Mutating a minibinder against an NR LBD domain-containing protein

The target is an NR LBD domain-containing protein from Phascolarctobacterium succinatutens, possibly a single domain of it.

Target sequence: MVITISFAAEVYADKKILDTETPFILQAMGTASLLGDLGASLSLVISGLLAPAVTDKLLNLKDIKERFGLRVAQLLSAYTEDKTVPWFLRKLEYLNDIFKIDDKEIQLLALALAVSELRSVYRVYKDDEAAIYALDAPCEAVGMYYKEMVQRMAVFAADKTTEHAFRELSDLYSKVFMLQS

Starting binder sequence: MKKKNFKLPDFDEDELKRYMKLTKEVFKNYPKDSTMYKFVEVMLKYALKEFKKTNPKKYKELKEFVEKN

In silico complex, binder last:
Amino acid sequence: MVITISFAAEVYADKKILDTETPFILQAMGTASLLGDLGASLSLVISGLLAPAVTDKLLNLKDIKERFGLRVAQLLSAYTEDKTVPWFLRKLEYLNDIFKIDDKEIQLLALALAVSELRSVYRVYKDDEAAIYALDAPCEAVGMYYKEMVQRMAVFAADKTTEHAFRELSDLYSKVFMLQS
Amino acid sequence: MKKKNFKLPDFDEDELKRYMKLTKEVFKNYPKDSTMYKFVEVMLKYALKEFKKTNPKKYKELKEFVEKN
């Protein structure tokens, strides 16, 4: 695991959290740490650490398969995005697709990624208007995307091992999008 | 901190067809009071507003799609 974290830190060397100077590796480690706390498999923890790298095309699925095996590559296949496609269309496809897959690890990965993303959003913008989220999409649409995510993730509330992660997502959603007035 | 206005990218024809297909799929499969249906409605209204200003051909195509569905 130490070697994988060191590799991820190199991969994310120039990436920052949102519009800050905070190194992105800290957000990626937050995802991996949450998955570890949930008792996730090593493959799922690695996938949480590296999903943003696949999305940003810093790594491709061939490199992932060679380094981390087939299961990590399978888990990360949903995170290959075409950034020339508009944000809302990419997210509509993501929401439509990930909950059709009968694979709870993919859904748990999506939960952990969303929690870590909203932790960053809340910490950076908690005392600011949500207009910053309009960088890629209207604030209303971003709020609706995360609202749908919370609704889909409610299945994790029924399991004591995952309930706290779902509750954190729900609480972060409320703090970020319902405190805006 | 700076506020930035969202700008809708100018879709090529394949992207617009893909958007219309997914939108139709959501309208068919989700109740009108669902978050998913409302998400699609908001983005459709926003796209119509922006295309009316920026791309009359795509505005007409998208508006006809909306009226048909």

Every structure and outcome here reflects how a structure prediction model sees the interface; none is measured in a laboratory.

What happens when the starting binder takes Glu25Asp in helix 1 and Met36Tyr in helix 2?

Prediction: Computed binding goes down. Neither design can be placed reliably on the target, so contacts offer no explanation. The starting binder remains the parent, the best design so far and the one that receives the next mutations.

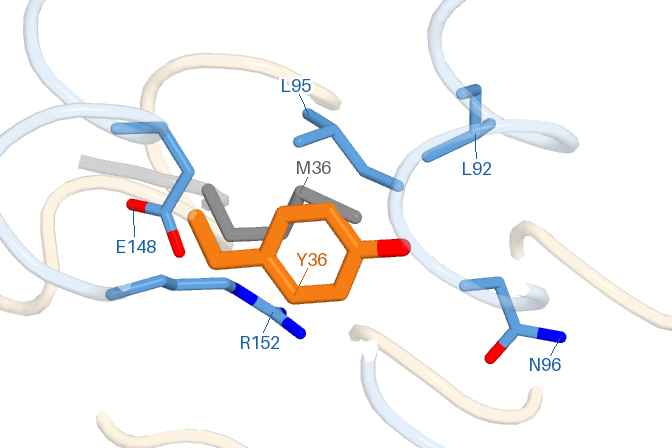
Binder mutation Met36Tyr, with the old side chain gray, the new one orange, and target residues Leu92, Leu95, Asn96, Glu148 and Arg152 blue. These views use one predicted model apiece and draw its polar contacts as dashes; a bond that most other predictions lack is treated as absent in the text.

How does the binder fare with Lys4Phe in its N-terminal loop and Phe39Glu in helix 2?

Prediction: This pair lowers computed binding. The binder's placement is uncertain both before and after, and neither mutation can be singled out. Both are dropped.

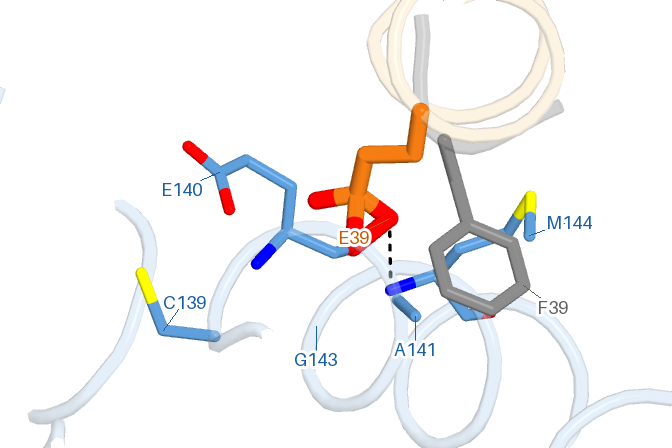
Phe39Glu, with the parent superimposed on the new pose, near target Cys139, Glu140, Ala141, Gly143 and Met144.

What does Ala47Thr, in helix 2, do on its own?

Prediction: Computed binding goes up sharply. The binder now has a defined position, in which its Thr47 only grazes target Phe88. So light a touch hardly explains the gain. Threonine adds a methyl and a hydroxyl, which may help the helix settle against the target or the rest of the binder. This design becomes the parent.

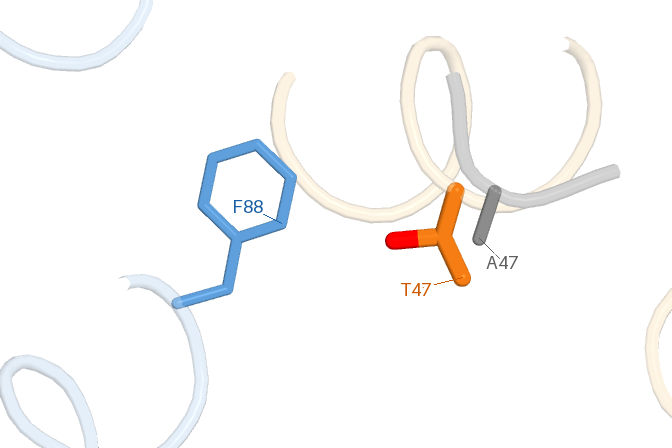
Ala47Thr beside target Phe88.

Suppose helix 1 takes Glu15Leu and Arg18Gln together. What follows?

Prediction: Computed binding falls. Binder Glu15 rests against target Val85 and Leu89, whereas leucine only brushes them and Thr84. Binder Arg18 lies along target Leu89 and forms a salt bridge with Glu93, while glutamine keeps just a hydrogen bond to that glutamate. Losing the charge pair and the close packing plausibly contributes, though the two mutations cannot be separated. The parent stays.

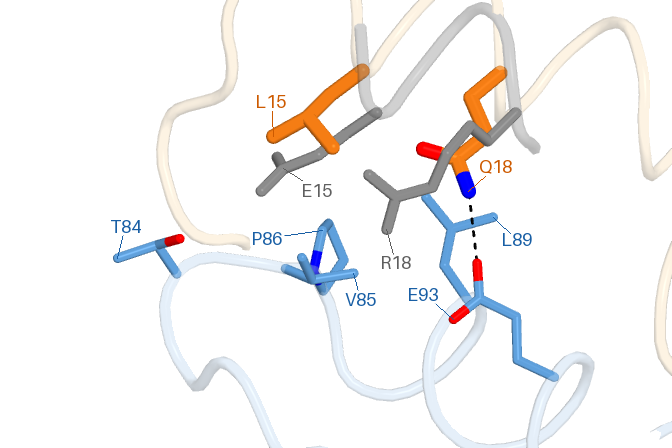
Glu15Leu and Arg18Gln with target Thr84, Val85, Pro86, Leu89 and Glu93.

What if Phe11His exchanges one ring for another in the N-terminal loop?

Prediction: Computed binding goes down steeply. In the parent, binder Phe11 sits against target Pro86; with histidine, the binder has no dependable placement. Aromatic rings pack well on proline, and the smaller, more polar histidine probably serves less well as an anchor. Phe11 is retained.

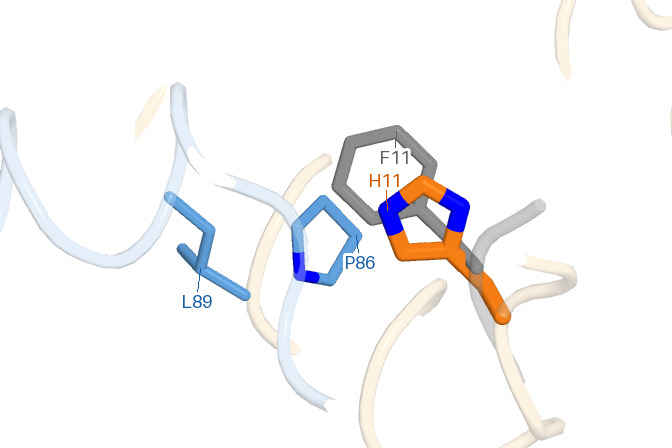
Phe11His near target Pro86 and Leu89.

Where do Met1Phe, at the start of the chain, and Phe39Arg, in helix 2, take the design?

Prediction: They take computed binding far down. Binder Met1 has no lasting contact in this parent, but Phe39 nestles among target Trp87, Leu95, Ala141, Met144 and Tyr145. After the mutations, the binder's position becomes uncertain. A charge in that largely nonpolar pocket is the likelier cause, although it is not tested alone. Neither mutation is kept.

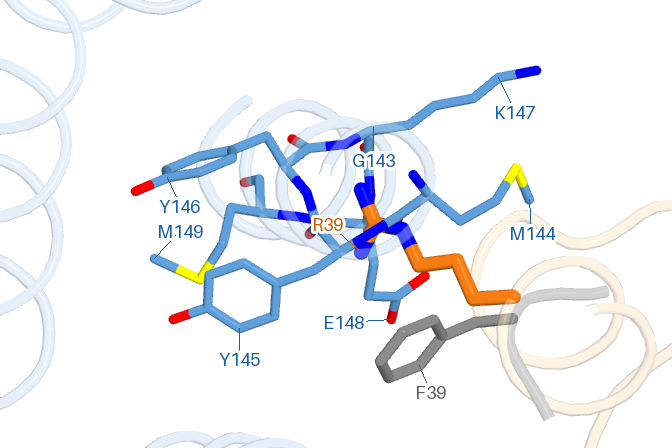
Phe39Arg, overlaid on the parent's pose, with target residues including Met144, Tyr145, Lys147 and Glu148.

What comes of pairing Lys3His in the N-terminal loop with Val42Phe in helix 2?

Prediction: Computed binding goes up. Binder His3 leans on target Tyr133, which lysine scarcely reaches. Binder Phe42 keeps valine's contacts with target Glu140 and Ala141 and extends to Met144. Elsewhere, binder Tyr19 meets target Phe88, while binder Lys45 and Tyr46 lose their salt bridge and hydrogen bond to target Glu140. The added packing seems to outweigh those losses, with the credit belonging to the pair. Both mutations join Ala47Thr in the new parent.

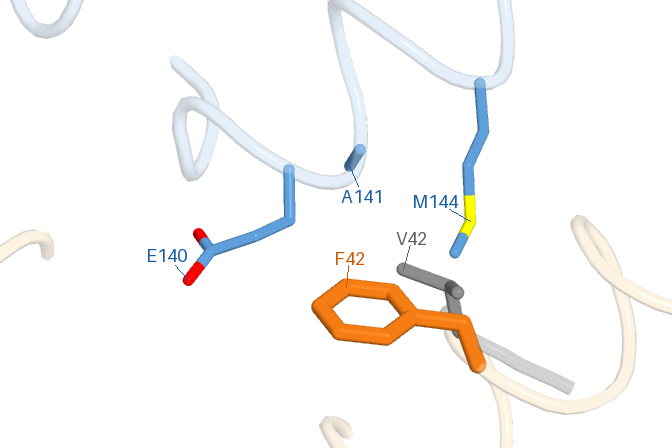
Val42Phe with target Glu140, Ala141 and Met144.

How does the design respond to Asn5Ser in the N-terminal loop?

Prediction: Computed binding holds about level. Neither side chain makes a persistent contact with the target, which probably explains why swapping these small polar residues matters so little. The parent keeps Asn5.

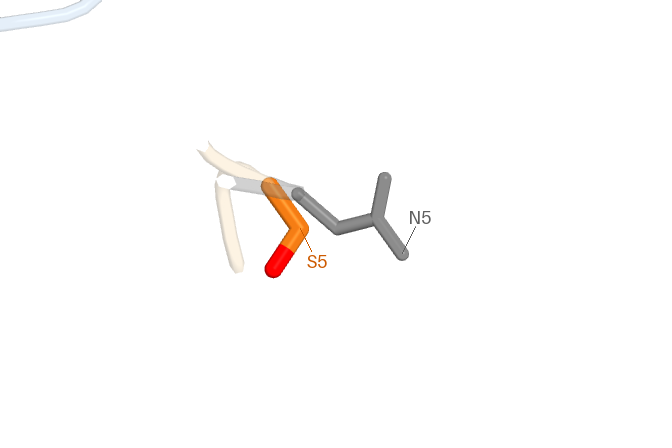
Asn5Ser, with no target residue near enough to be drawn.

What is the effect of Glu15Asp in helix 1 combined with Phe39Leu in helix 2?

Prediction: There is a large drop in computed binding. The shorter binder Asp15 only skims target Val85, Leu89 and their neighbours. Binder Leu39 keeps target Ala141 and Met144 and picks up Leu92, but loses the aromatic Trp87 and Tyr145. One mutation preserves charge and the other hydrophobicity, so reach and shape appear to matter at one or both sites. The pair is discarded.

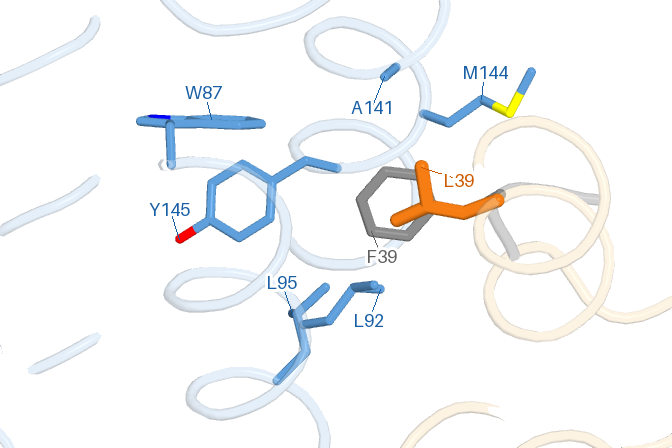
Phe39Leu among target Trp87, Leu92, Leu95, Ala141, Met144 and Tyr145.

And if the binder takes Pro9Asn in the N-terminal loop and Phe42Glu in helix 2?

Prediction: Computed binding goes down a long way. Binder Pro9 lightly touches target Pro86, and binder Phe42 covers target Glu140, Ala141 and Met144; neither replacement holds a stable contact. The new glutamate may be repelled by target Glu140, and removing proline may loosen the loop. The parent is unchanged.

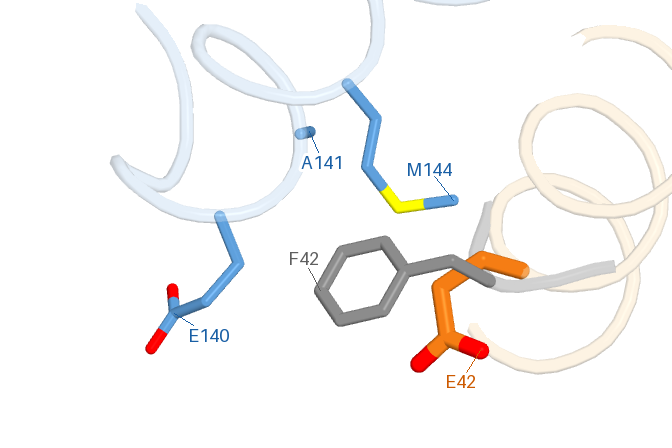
Phe42Glu with target Glu140, Ala141 and Met144.

What does Glu15Trp alone do in helix 1?

Prediction: It sends computed binding sharply down. Tryptophan keeps glutamate's contacts with target Val85 and Leu89 and adds Pro86 and Phe88, but the binder shifts. Its Arg18 comes off target Leu89, and its Thr35 loses a hydrogen bond to target Glu148. The bulky ring seems to gain local packing at the expense of the wider fit, so Glu15 stays.

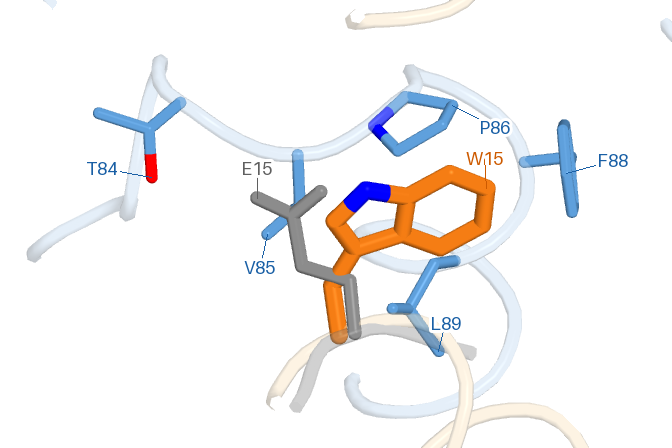
Glu15Trp with target Thr84, Val85, Pro86, Phe88 and Leu89.

How about Leu8Ile and Phe11Glu, both in the N-terminal loop?

Prediction: Computed binding drops heavily. In the parent, binder Leu8 lies against target Phe88 and binder Phe11 against target Pro86; the new design cannot be positioned with confidence. Losing the phenyl ring could be enough, judging from Phe11His, though isoleucine's different branching may contribute. Neither is carried forward.

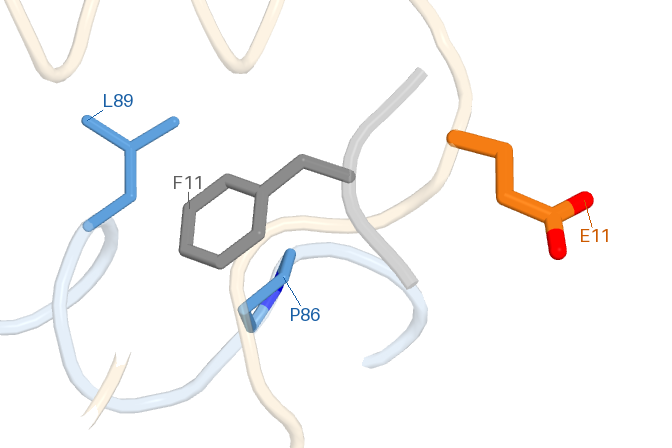
Phe11Glu, overlaid on the parent's pose, near target Pro86 and Leu89.

What results from Phe11Tyr in that loop together with Phe39Asn in helix 2?

Prediction: Computed binding ends up much lower. Binder Tyr11 makes only glancing contact with target Pro86. Binder Asn39 hydrogen-bonds to the backbone of target Ala141 and still touches Met144, but gives up Trp87 and Tyr145. The binder moves, and its Leu8 and Glu15 lose their packing. A hydrogen bond may be a poor trade for aromatic contacts, though the tyrosine hydroxyl could share the blame. Both phenylalanines remain in the parent.

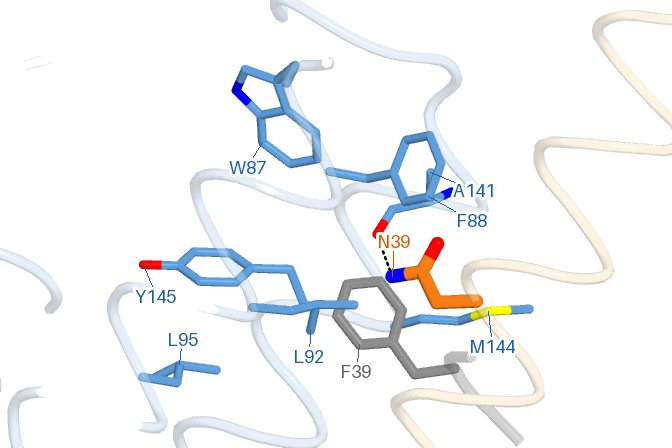
Phe39Asn among target residues including Trp87, Ala141, Met144 and Tyr145.

Which way do Tyr19Lys in helix 1 and Phe42Tyr in helix 2 move things?

Prediction: Computed binding goes down by a wide margin. Binder Tyr19 spans target Phe88, Leu89 and Leu92; lysine keeps only Leu89 of these, adding Val85 and a salt bridge to Glu93. Binder Tyr42 retains phenylalanine's contacts, reaches target Pro138 and hydrogen-bonds to Glu140. Yet the pose changes, and binder Leu8 leaves target Phe88. The new polar bonds apparently fail to repay the lost cover on that hydrophobic patch, although neither mutation is isolated. The parent stands.

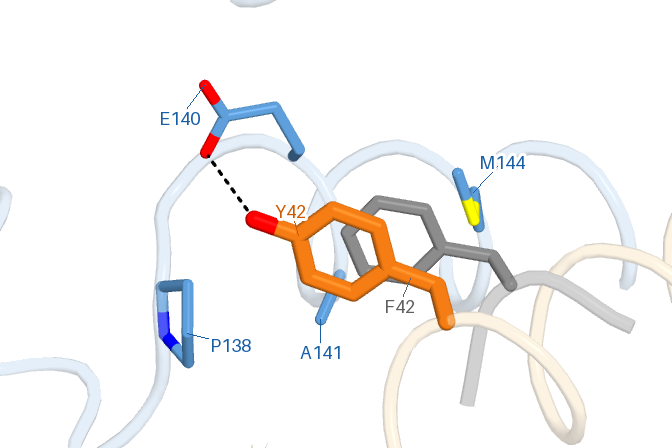
Phe42Tyr with target Pro138, Glu140, Ala141 and Met144.

What happens when Glu15Gln removes a charge from helix 1?

Prediction: Computed binding is essentially unchanged. Binder Gln15 still rests on target Leu89, though no longer on Val85. Set beside the leucine, aspartate and tryptophan designs, this suggests that length and a slender shape matter more here than charge. The parent keeps glutamate.

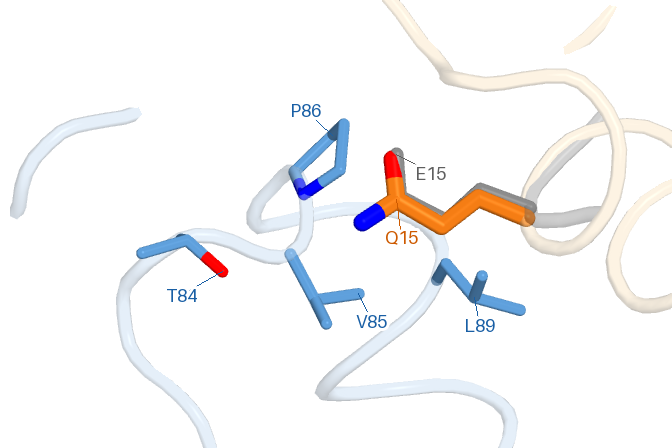
Glu15Gln with target Thr84, Val85, Pro86 and Leu89.

The best design overall carries Lys3His, Val42Phe and Ala47Thr. Its computed binding is far above that of the starting binder, and its interface is predicted with confidence.

Final binder sequence: MKHKNFKLPDFDEDELKRYMKLTKEVFKNYPKDSTMYKFVEFMLKYTLKEFKKTNPKKYKELKEFVEKN

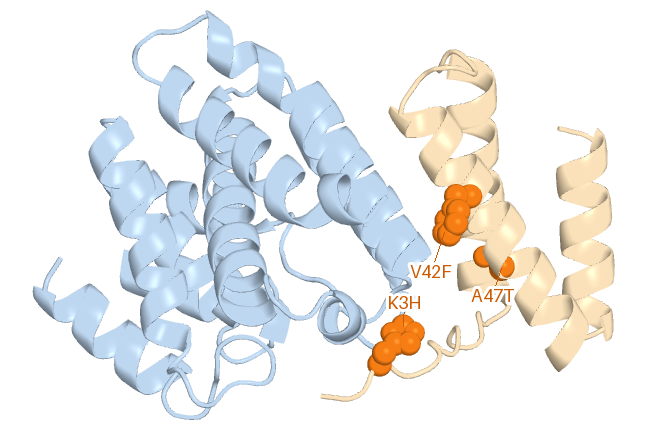
The whole final complex, with the target pale blue, the binder pale orange, and binder His3, Phe42 and Thr47 as orange spheres.

What, then, does this target want from a binder? The predictions favor broad nonpolar packing with a few polar bonds alongside. In the N-terminal loop, binder Phe11 on target Pro86 has the clearest support, since histidine alone there sharply lowers computed binding. Binder Leu8 covers target Phe88, while binder Met1, His3 and Phe6 lie along the target stretch from Tyr133 to Pro138.

In helix 1, the predictions favor glutamate or glutamine at binder position 15, Arg18 paired with target Glu93, and binder Tyr19 and Leu22 over the patch around target Leu92. In helix 2, they favor phenylalanine at binder position 39, against target Trp87 and Tyr145, and at position 42, against target Met144, with binder Met43 and Tyr46 on target Phe88. Threonine is strongly preferred to alanine at binder position 47, for reasons the contacts leave open. Hydrogen bonds link binder Tyr30 to target Arg152, and binder Thr35 and the Met36 backbone to target Glu148.

The predictions argue against tryptophan at binder position 15, more polar residues at 11, and replacing the rings at 19, 39 and 42 with charged or smaller side chains, although the evidence at 18, 19, 39 and 42 comes only from paired mutations. In these designs, extra local contacts do not raise computed binding when the rest of the binder shifts out of place.